The target was an integrase from Microbacteriaceae: MHDHDREALAMFIDYQRAQNLAATTIANRRSILTTFARTTGTLVDCDPFTLRRYIGRDARITAGTRRTERGALTAFYTFLHDEGLRADNPALKLPVIRVPKGKPRPFTAEQIDTLLASGAYTRTRAMILLGYYQGFRVSSIAAVHGHDIDLVSQRIRTVVKGRKEVWFPLHPMIAELAATMPNDGYWFPARGGRAGHILPSSVTNLITRAKKRAEIAERKLTPHSLRHAFATDLLEEGVDIRVVQELLAHEHLSTTQIYTQVSEQRKDAGIRTLAARDIPTSSGRGAASIAA

The starting design was a 92-residue minibinder: MEAQFIELAEMNAELRNKFDKTLALYKEGKKEEFKKSFEEFEKQAEEIKKFIKKIEKENPGKLSKEQNSYLNHVLAQIYMHVKFLKKKVESL

Co-folded model of the target and the binder:
């Protein structure tokens, strides 16, 4: 590796530290760039064809590894361009790395079915369903209350970042589950006579026990992995990223006002007549909220 | 633009009612009626998707974050409901 390449790499390392990037990320990128430079004989002055050839050098390299290598190279050449050390960014011409269609790991649809089939506990099954079909974190799972379900508008509510109330589309599987759960109380009450709902850590423990009962060997599967499987499955099925972001409760806006106004306007204007055979709203929005 | 969102909400309410009716036919074991109702549900869902695209095309850069969130909510409901019913069709 030439002295010029070593100097540029050192500058990049310092730049990333000033950005407060994680030390492990910096070390991994340094390793990737060093290996690239030694393998190709070039670094700072590398042309786009050399980059492309390197990323595609071995058909046995996984899409995940190629994506990581692409990320490190892109970050480096963007740094060189932004610092004026290079007039162009050759990494901008790299192709998008396609992930082959196949069963996602570690929580595939088959693994979710196995996890659900292995549980003796109705509560734990409900927690797993909320994680996979709503993308809920353990704190949201633990806090589900019958008043958070609106079967008429097919919405489910949770609180994010302590105070913001966010309404999500209600998955039909969760709508069916709601028929068996308390209408006017927490789905998962605190044990031992304590007020409120189950601790989020208890949700984690129950899901972990269900995983062990299902003999799912992958060690890094956690309740958070249910939420990851939810998001990954949507993206792989071609769902618009805007829809995926909405379902993951990116905390910019509440949709409550639009849904509430339209639903109530339709009740007042007689739209209810077209759906007169529908099940009455079981949502427990509380007596002090919108007049129902 | 407000009129378009009211119309969309009406279409969506009708689609939710169709979902409930379609699922009821499945639970009652009425296989032929369920399949026909599902096909009608899919057609209504496609009409809503087209209407959403029309709203976006006719109002470039003019939709509030709340309006965009509602459009995405409706699309998410459609995705969830179609996938759920398709799984039931495959189990026939």
């Amino acid at each position: 590796m030439h002295d010029h390449d070593r100097e540029a790499l050192a500058m990049f390392i310092d730049y990333q530290r000033a950005q407060n990037l994680a030390a492990t990320t910096i070390a991994n990128r340094r390793s990737i760039l060093t290996t690239f430079a030694r393998t190709t004989g070039t670094l700072v002055d590398c042309d786009p064809f050399t980059l492309r050839r390197y990323i595609g050098r071995d058909a046995r390299i996984t899409a995940g590894t190629r994506r990581t290598e692409r990320g490190a190279l892109t970050a480096f050449y963007t740094f060189l361009h932004d610092e004026g050390l290079r007039a162009d960014n050759p990494a901008l011409k790299l192709p998008v790395i396609r992930v082959p269609k196949g069963k996602p790991r570690p929580f595939t649809a088959e693994q979710i079915d196995t996890l659900l089939a292995s549980g003796a506990y109705t509560r734990t099954r409900a927690m797993i369903l909320l994680g996979y079909y709503q993308g809920f974190r353990v704190s949201s799972i633990a806090a589900v209350h019958g008043h958070d379900i609106d079967l008429v508008s097919q919405r489910i509510r949770t609180v994010v970042k302590g105070r913001k109330e966010v309404w999500f589309p209600l998955h039909p599987m969760i709508a069916e589950l709601a028929a068996t759960m308390p209408n006017d109380g927490y789905w998962f009450p605190a044990r031992g006579g304590r007020a409120g709902h189950i601790l989020p850590s208890s949700v984690t423990n129950l899901i972990t026990r269900a995983k062990k009962r299902a003999e799912i060997a992958e060690r890094k599967l956690t309740p958070h992995s249910l939420r990851h499987a939810f998001a990954t499955d949507l993206l792989e099925e071609g769902v618009d990223i805007r829809v995926v972001q909405e379902l993951l409760a990116h905390e910019h806006l509440s949709t409550t006002q639009i849904y509430t106004q339209v639903s109530e306007q339709r009740k007042d204007a007689g739209i209810r007549t077209l759906a007169a055979r529908d099940i009455p709203t079981s949502s427990g929005r509380g007596a002090a909220s919108i007049a129902a | 633009m407000e009129a378009q969102f009211i119309e969309l909400a009406e279409m969506n309410a009708e689609l939710r009612n169709k979902f409930d009716k379609t699922l009821a036919l499945y639970k009652e074991g009425k296989k032929e009626e369920f399949k026909k109702s599902f096909e009608e549900f899919e057609k209504q869902a496609e009409e809503i998707k087209k209407f959403i695209k029309k709203i976006e095309k006719e109002n470039p850069g003019k939709l509030s974050k709340e309006q965009n969130s509602y459009l995405n909510h409706v699309l998410a409901q459609i995705y969830m409901h179609v996938k759920f019913l398709k799984k039931k069709v495959e189990s026939l």

All structures and binding effects here were computed, so experiments might tell a different story.

## Step 1: L23K/L75A/Y79S/F84Y

The L23K/L75A/Y79S/F84Y variant's affinity was estimated to be lower than that of the starting design, our first baseline. On the binder's third helix, L75 had rested against target V243, Y79 against target L234, E237 and V239, and F84 against target P172 and M173. The variant could not be placed reliably. Shrinking positions 75 and 79 may have cost hydrophobic contact.

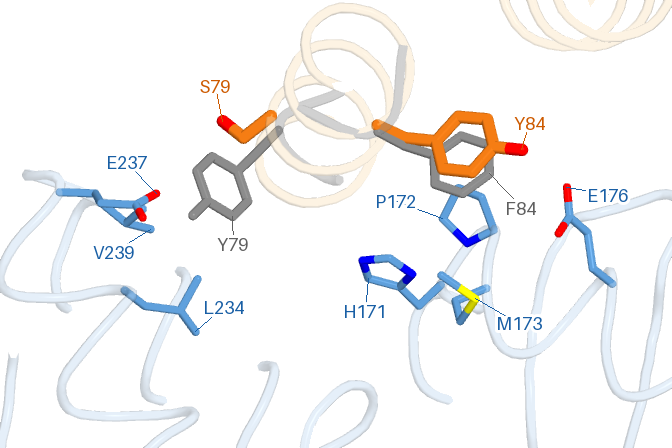
Y79S/F84Y overlaid on the earlier pose near target L234 and P172, with old side chains gray, new ones orange and target residues blue. Throughout, dashed lines are the polar contacts of just the one model drawn; the description keeps to bonds found in a majority of the models.

## Step 2: M80F

With M80F in place, the binder was predicted to outperform the baseline. Methionine had touched target H171 and L247. In a shifted pose, phenylalanine kept both and reached P169 and F230, suggesting that a broad, rigid ring filled this largely nonpolar patch better. F80 was carried forward.

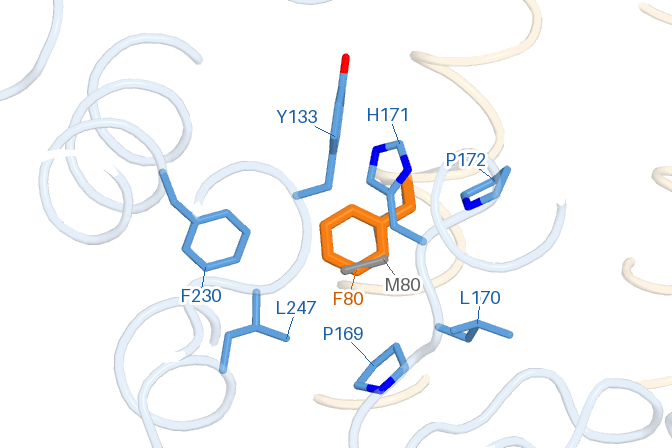
M80F near target P169, H171 and F230, with the old binder overlaid on the new pose.

## Step 3: S69M/N72T/F84L/K88L

In silico, S69M/N72T/F84L/K88L lowered affinity sharply. Binder S69 had hydrogen-bonded to target E246, while N72 lay against target V243 and E246. Methionine lacks serine's hydroxyl, but with several substitutions and no dependable structure, the cause remained uncertain.

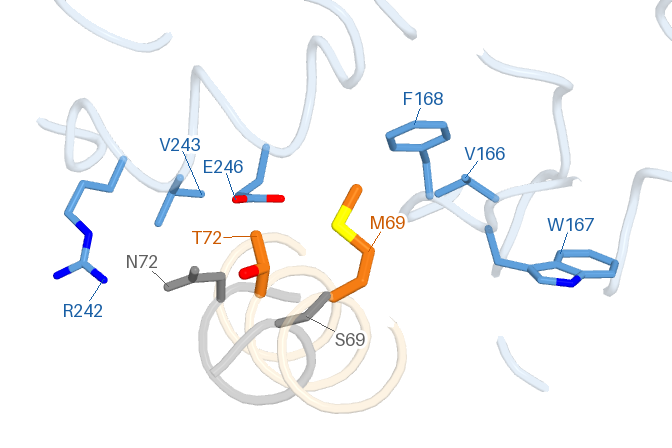
S69M/N72T beside target V243 and E246.

## Step 4: Y70F/H73Y

Predicted binding improved with Y70F/H73Y, which became the baseline. Binder position 70, by then without a steady partner, gained contact with target Y259. At 73, tyrosine kept target F168 and P169 and exchanged R155 for T256. Elsewhere, binder D20 gained a hydrogen bond to target Q154, while Q77 lost one to the target's S153 backbone. Either ring might have improved the fit.

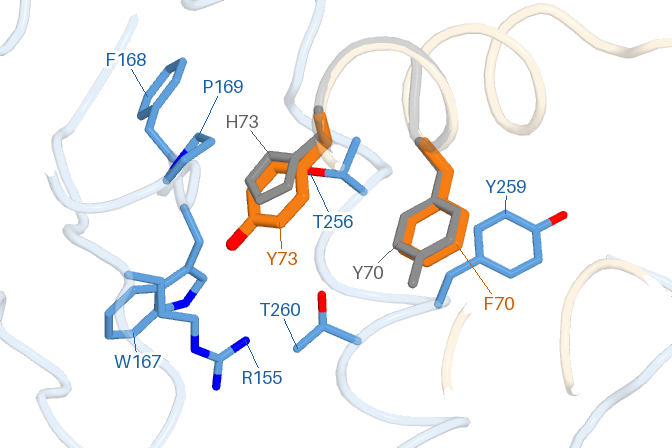
Y70F/H73Y near target F168, P169 and Y259, with the old binder overlaid on the new pose.

## Step 5: L75K

The L75K variant's affinity was estimated to be far below the baseline's. Leucine had sat against target V243, and the lysine variant found no convincing placement. A positive charge probably suited neither that valine nor the neighboring target R242.

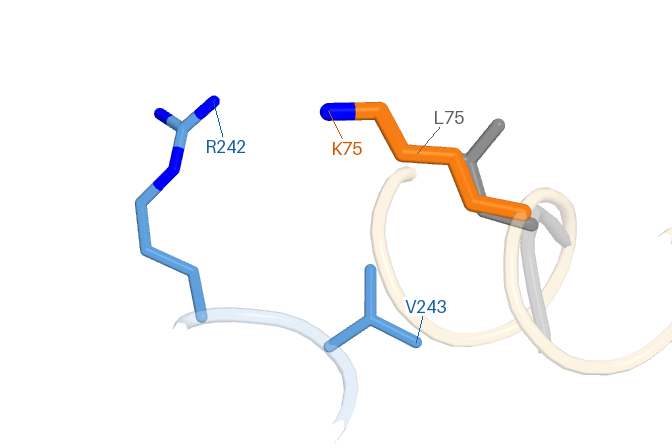
L75K overlaid on the earlier pose beside target R242 and V243.

## Step 6: Y73L

With Y73L in place, the binder was predicted to fall far short of the baseline. Tyrosine had spanned target F168, P169 and T256, whereas leucine reached only P169. The binder shifted, and its D20 and H81 lost hydrogen bonds to target Q154. Hydrophobicity alone apparently could not replace tyrosine's reach and flat face.

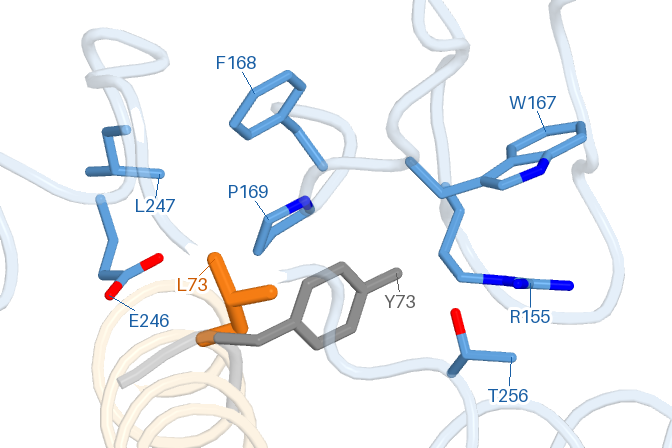
Y73L near target F168, P169 and T256.

## Step 7: I6L/A13M/S69D/Y79I

In silico, I6L/A13M/S69D/Y79I greatly reduced affinity. No trustworthy complex emerged, but aspartate at 69 may have repelled target E246, serine's former hydrogen-bond partner. Y79I also removed the ring that had covered target L234, E237 and V239.

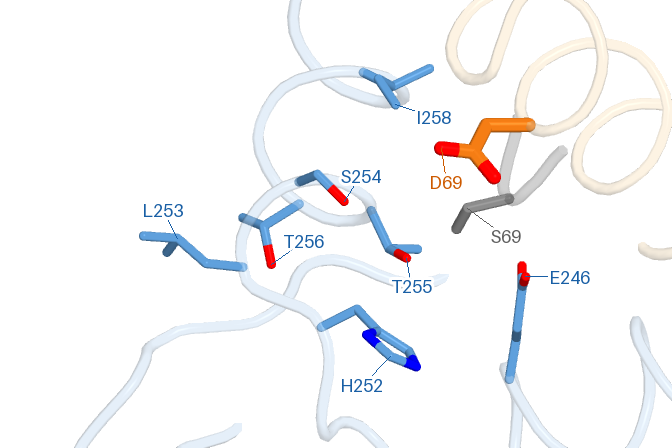
S69D near target E246 and S254.

## Step 8: K65M/E66Y/Q67M/F84H

Computed binding worsened greatly with K65M/E66Y/Q67M/F84H. Binder positions 65 to 67 had at most grazed the target, whereas F84 had lain on target P172, M173 and E176. That made the smaller, more polar histidine a plausible culprit, though there was no reliable structure to check.

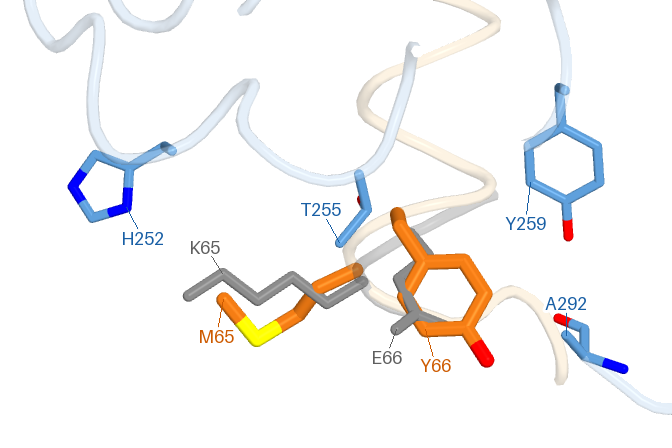
K65M/E66Y overlaid on the earlier pose near target H252 and T255.

## Step 9: E56S

The E56S variant's estimated affinity was much lower than the baseline's. E56, on the binder's second helix, had formed a salt bridge with target R242. With short, neutral serine there, the binder's placement became uncertain, suggesting that the charge pair helped anchor it.

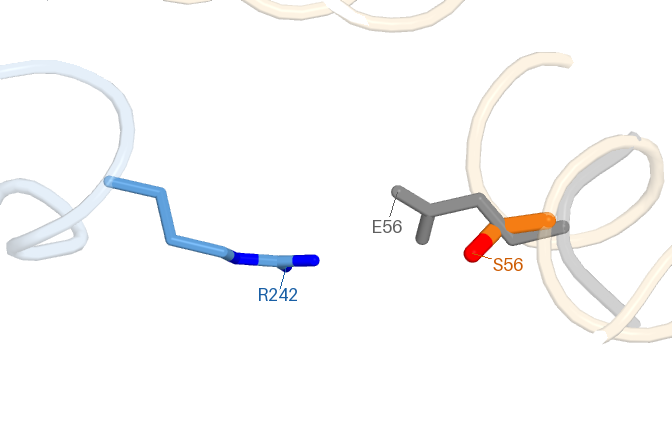
E56S overlaid on the earlier pose beside target R242.

## Step 10: F19V/N72K/Q77T/K83A

Carrying F19V/N72K/Q77T/K83A, the binder was predicted to underperform the baseline by a wide margin. Binder F19 and Q77 had touched target P172 and P169, respectively, and K83 had formed a salt bridge with target E237. Shortening them may have hurt, as may adding lysine near target R242, but the new geometry remained unresolved.

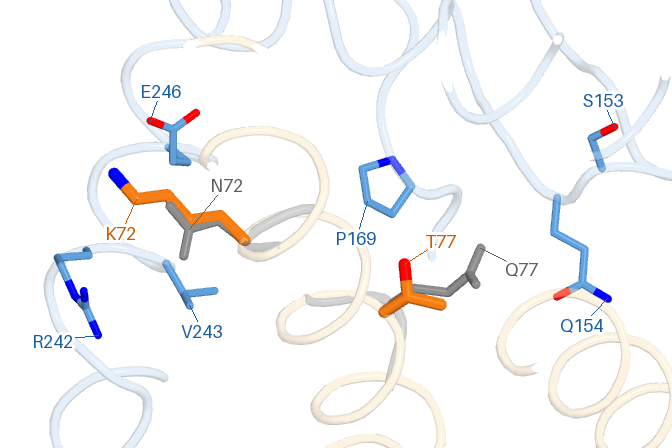
N72K/Q77T overlaid on the earlier pose near target R242, V243 and P169.

## Step 11: N72L

In silico, N72L raised affinity, and it joined the baseline. Leucine kept asparagine's contacts with target V243 and E246 and added R242, while binder K65 settled against target H252. Charged residues have nonpolar stems, and leucine probably fitted those stems and the valine better than an amide did.

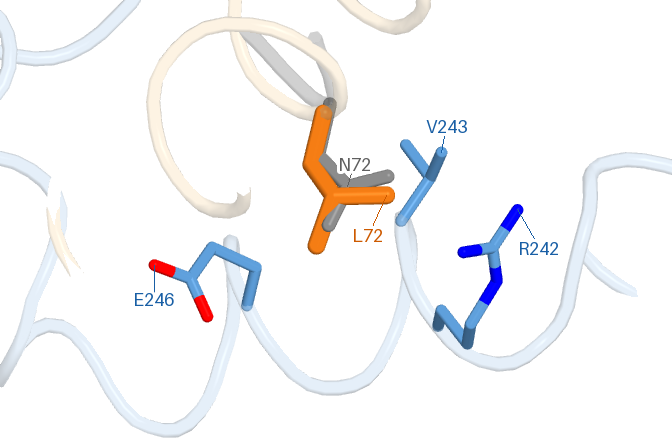
N72L beside target R242, V243 and E246.

## Step 12: E10P/F19M/F70I/L75T

Modelled binding deteriorated steeply with E10P/F19M/F70I/L75T. Binder position 10 lost its salt bridge to target R266, and position 19 left target P172. Positions 70 and 75 kept their partners despite a shift in pose. Proline may have distorted the binder's first helix, where F5, R16 and D20 also lost contacts.

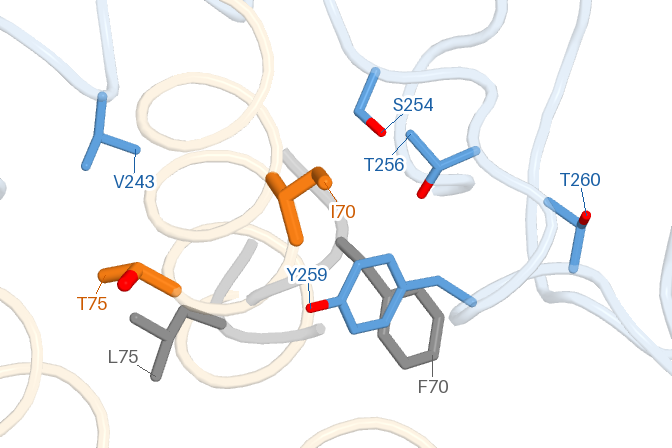
F70I/L75T near target T256, Y259 and V243.

## Step 13: E2Y/I6Q/R16E/F80V

The E2Y/I6Q/R16E/F80V variant's affinity was estimated to lie far below the baseline's. R16E reversed a charge that had paired with target E264, and F80V removed the ring from target P169, H171 and F230. Either could have contributed, and no credible complex was available to distinguish them.

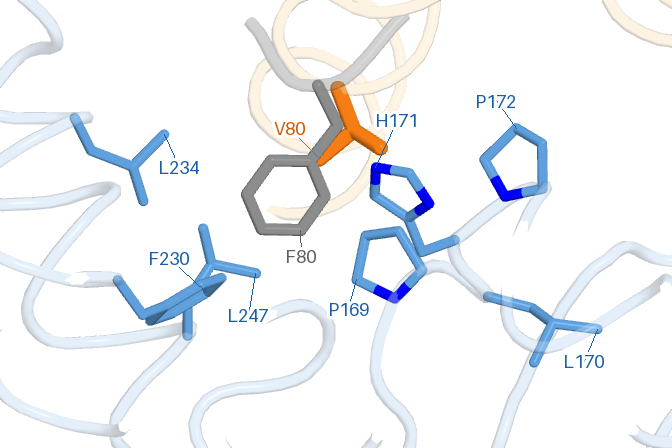
F80V near target P169, H171 and F230.

## Step 14: D20Y/L63I/A76L/H81N

With D20Y/L63I/A76L/H81N in place, the binder was predicted to beat the baseline, and the whole set was kept. Binder A76 had touched target L247. In the shifted pose, L76 met target P169, L234, V243 and L253, plausibly filling spare hydrophobic space.

At position 20, a hydrogen bond to target Q154 gave way to tyrosine packing on that residue and bonding to the target's L151 backbone. Binder N81 preserved histidine's hydrogen bond to target Q154 but lost P172, and binder loop position 63 still had no steady contact. No single substitution could be credited.

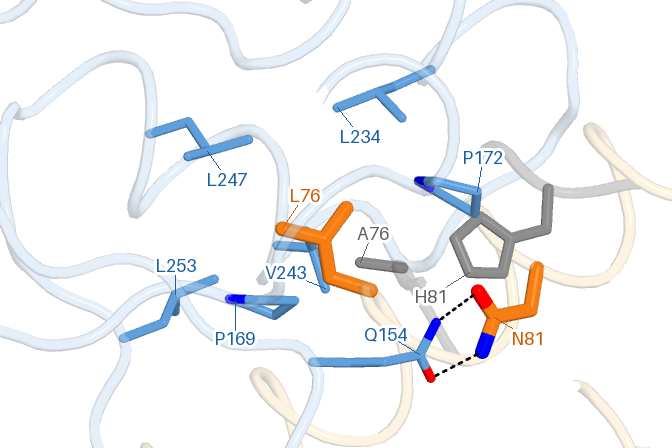
A76L/H81N near target Q154, P169, L234, V243 and L253.

## Step 15: R16Y

In silico, R16Y lowered affinity. Arginine had lain along target S153 and Q154. Tyrosine instead hydrogen-bonded to the target's V152 backbone and touched V152, K267 and I271. However, binder E10, F19 and Y20 lost interactions with target V262, Q154 and L151, respectively, which perhaps outweighed the gains.

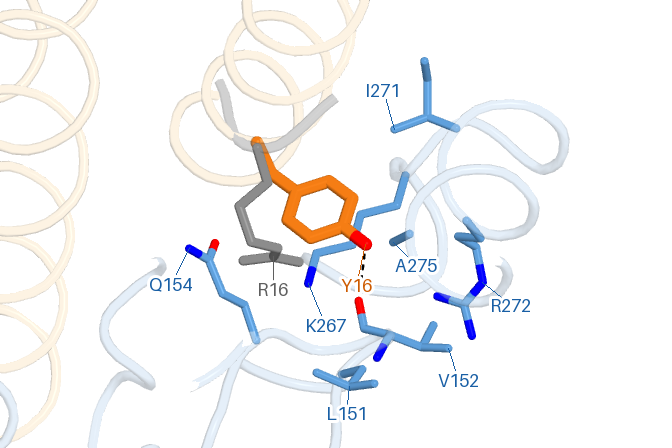
R16Y near target V152, K267 and I271.

## Step 16: E2L/K21E/E28H/Y73S

Predicted binding became much weaker with E2L/K21E/E28H/Y73S. Binder positions 2, 21 and 28 had made little or no contact. At 73, serine kept target P169 and gained L253, but lost F168, S254 and T255. As with Y73L, losing the ring seemed the likeliest explanation.

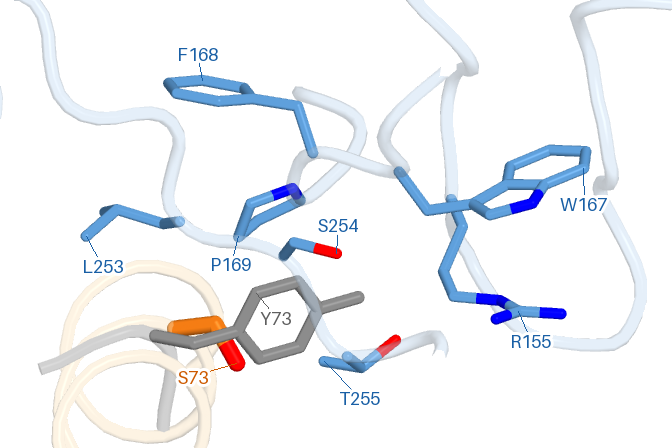
Y73S near target F168, P169 and L253.

## Step 17: K65M/F70R

The K65M/F70R variant's estimated affinity was below the baseline's. Binder K65 had only brushed target E251, whereas F70 had leaned on target T255 and Y259. Neither replacement made steady contact, and binder S69 lost its hydrogen bond to the target's S254 backbone. The lost aromatic packing probably mattered.

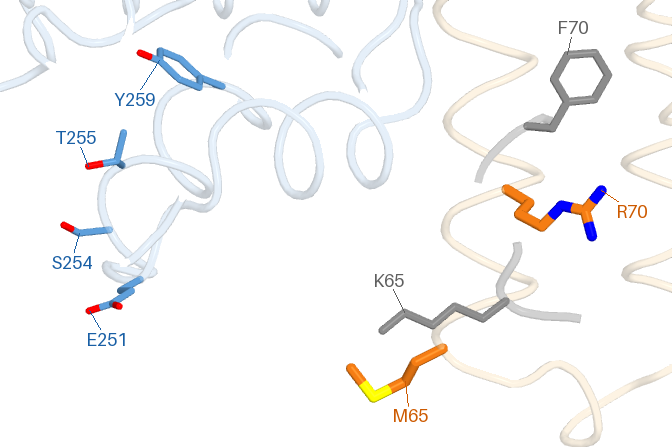
K65M/F70R near target E251, T255 and Y259.

## What the predictions favored

The best design came from step 14 and was predicted to bind far better than the start. It carried D20Y/L63I/Y70F/N72L/H73Y/A76L/M80F/H81N: MEAQFIELAEMNAELRNKFYKTLALYKEGKKEEFKKSFEEFEKQAEEIKKFIKKIEKENPGKISKEQNSFLLYVLLQIYFNVKFLKKKVESL

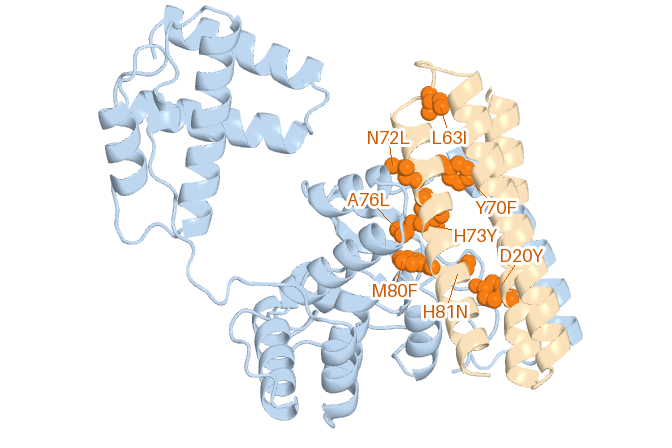
The final complex, with the target pale blue, the binder pale orange and side chains that differ from the start as orange spheres.

The predictions favored a third helix with a bulky, largely hydrophobic face. Single substitutions supported phenylalanine at binder position 80 against target P169, H171 and F230, tyrosine at 73 against target F168 and P169, and leucine at 72 against target R242, V243 and E246. Binder F70, L76, Y79 and F84 extended that face, though their evidence came only from combined substitutions.

Around this core, the favored design offered polar partners. The clearest case was binder E56 opposite target R242. Binder K83 paired with target E237, while Y20, S69, Q77 and N81 hydrogen-bonded to target loops.

The predictions argued against lysine at binder position 75, leucine at 73, serine at 56 and tyrosine in place of R16. Less directly, they discouraged shrinking the other aromatic side chains, placing an acid near target E246, or putting proline in the binder's first helix.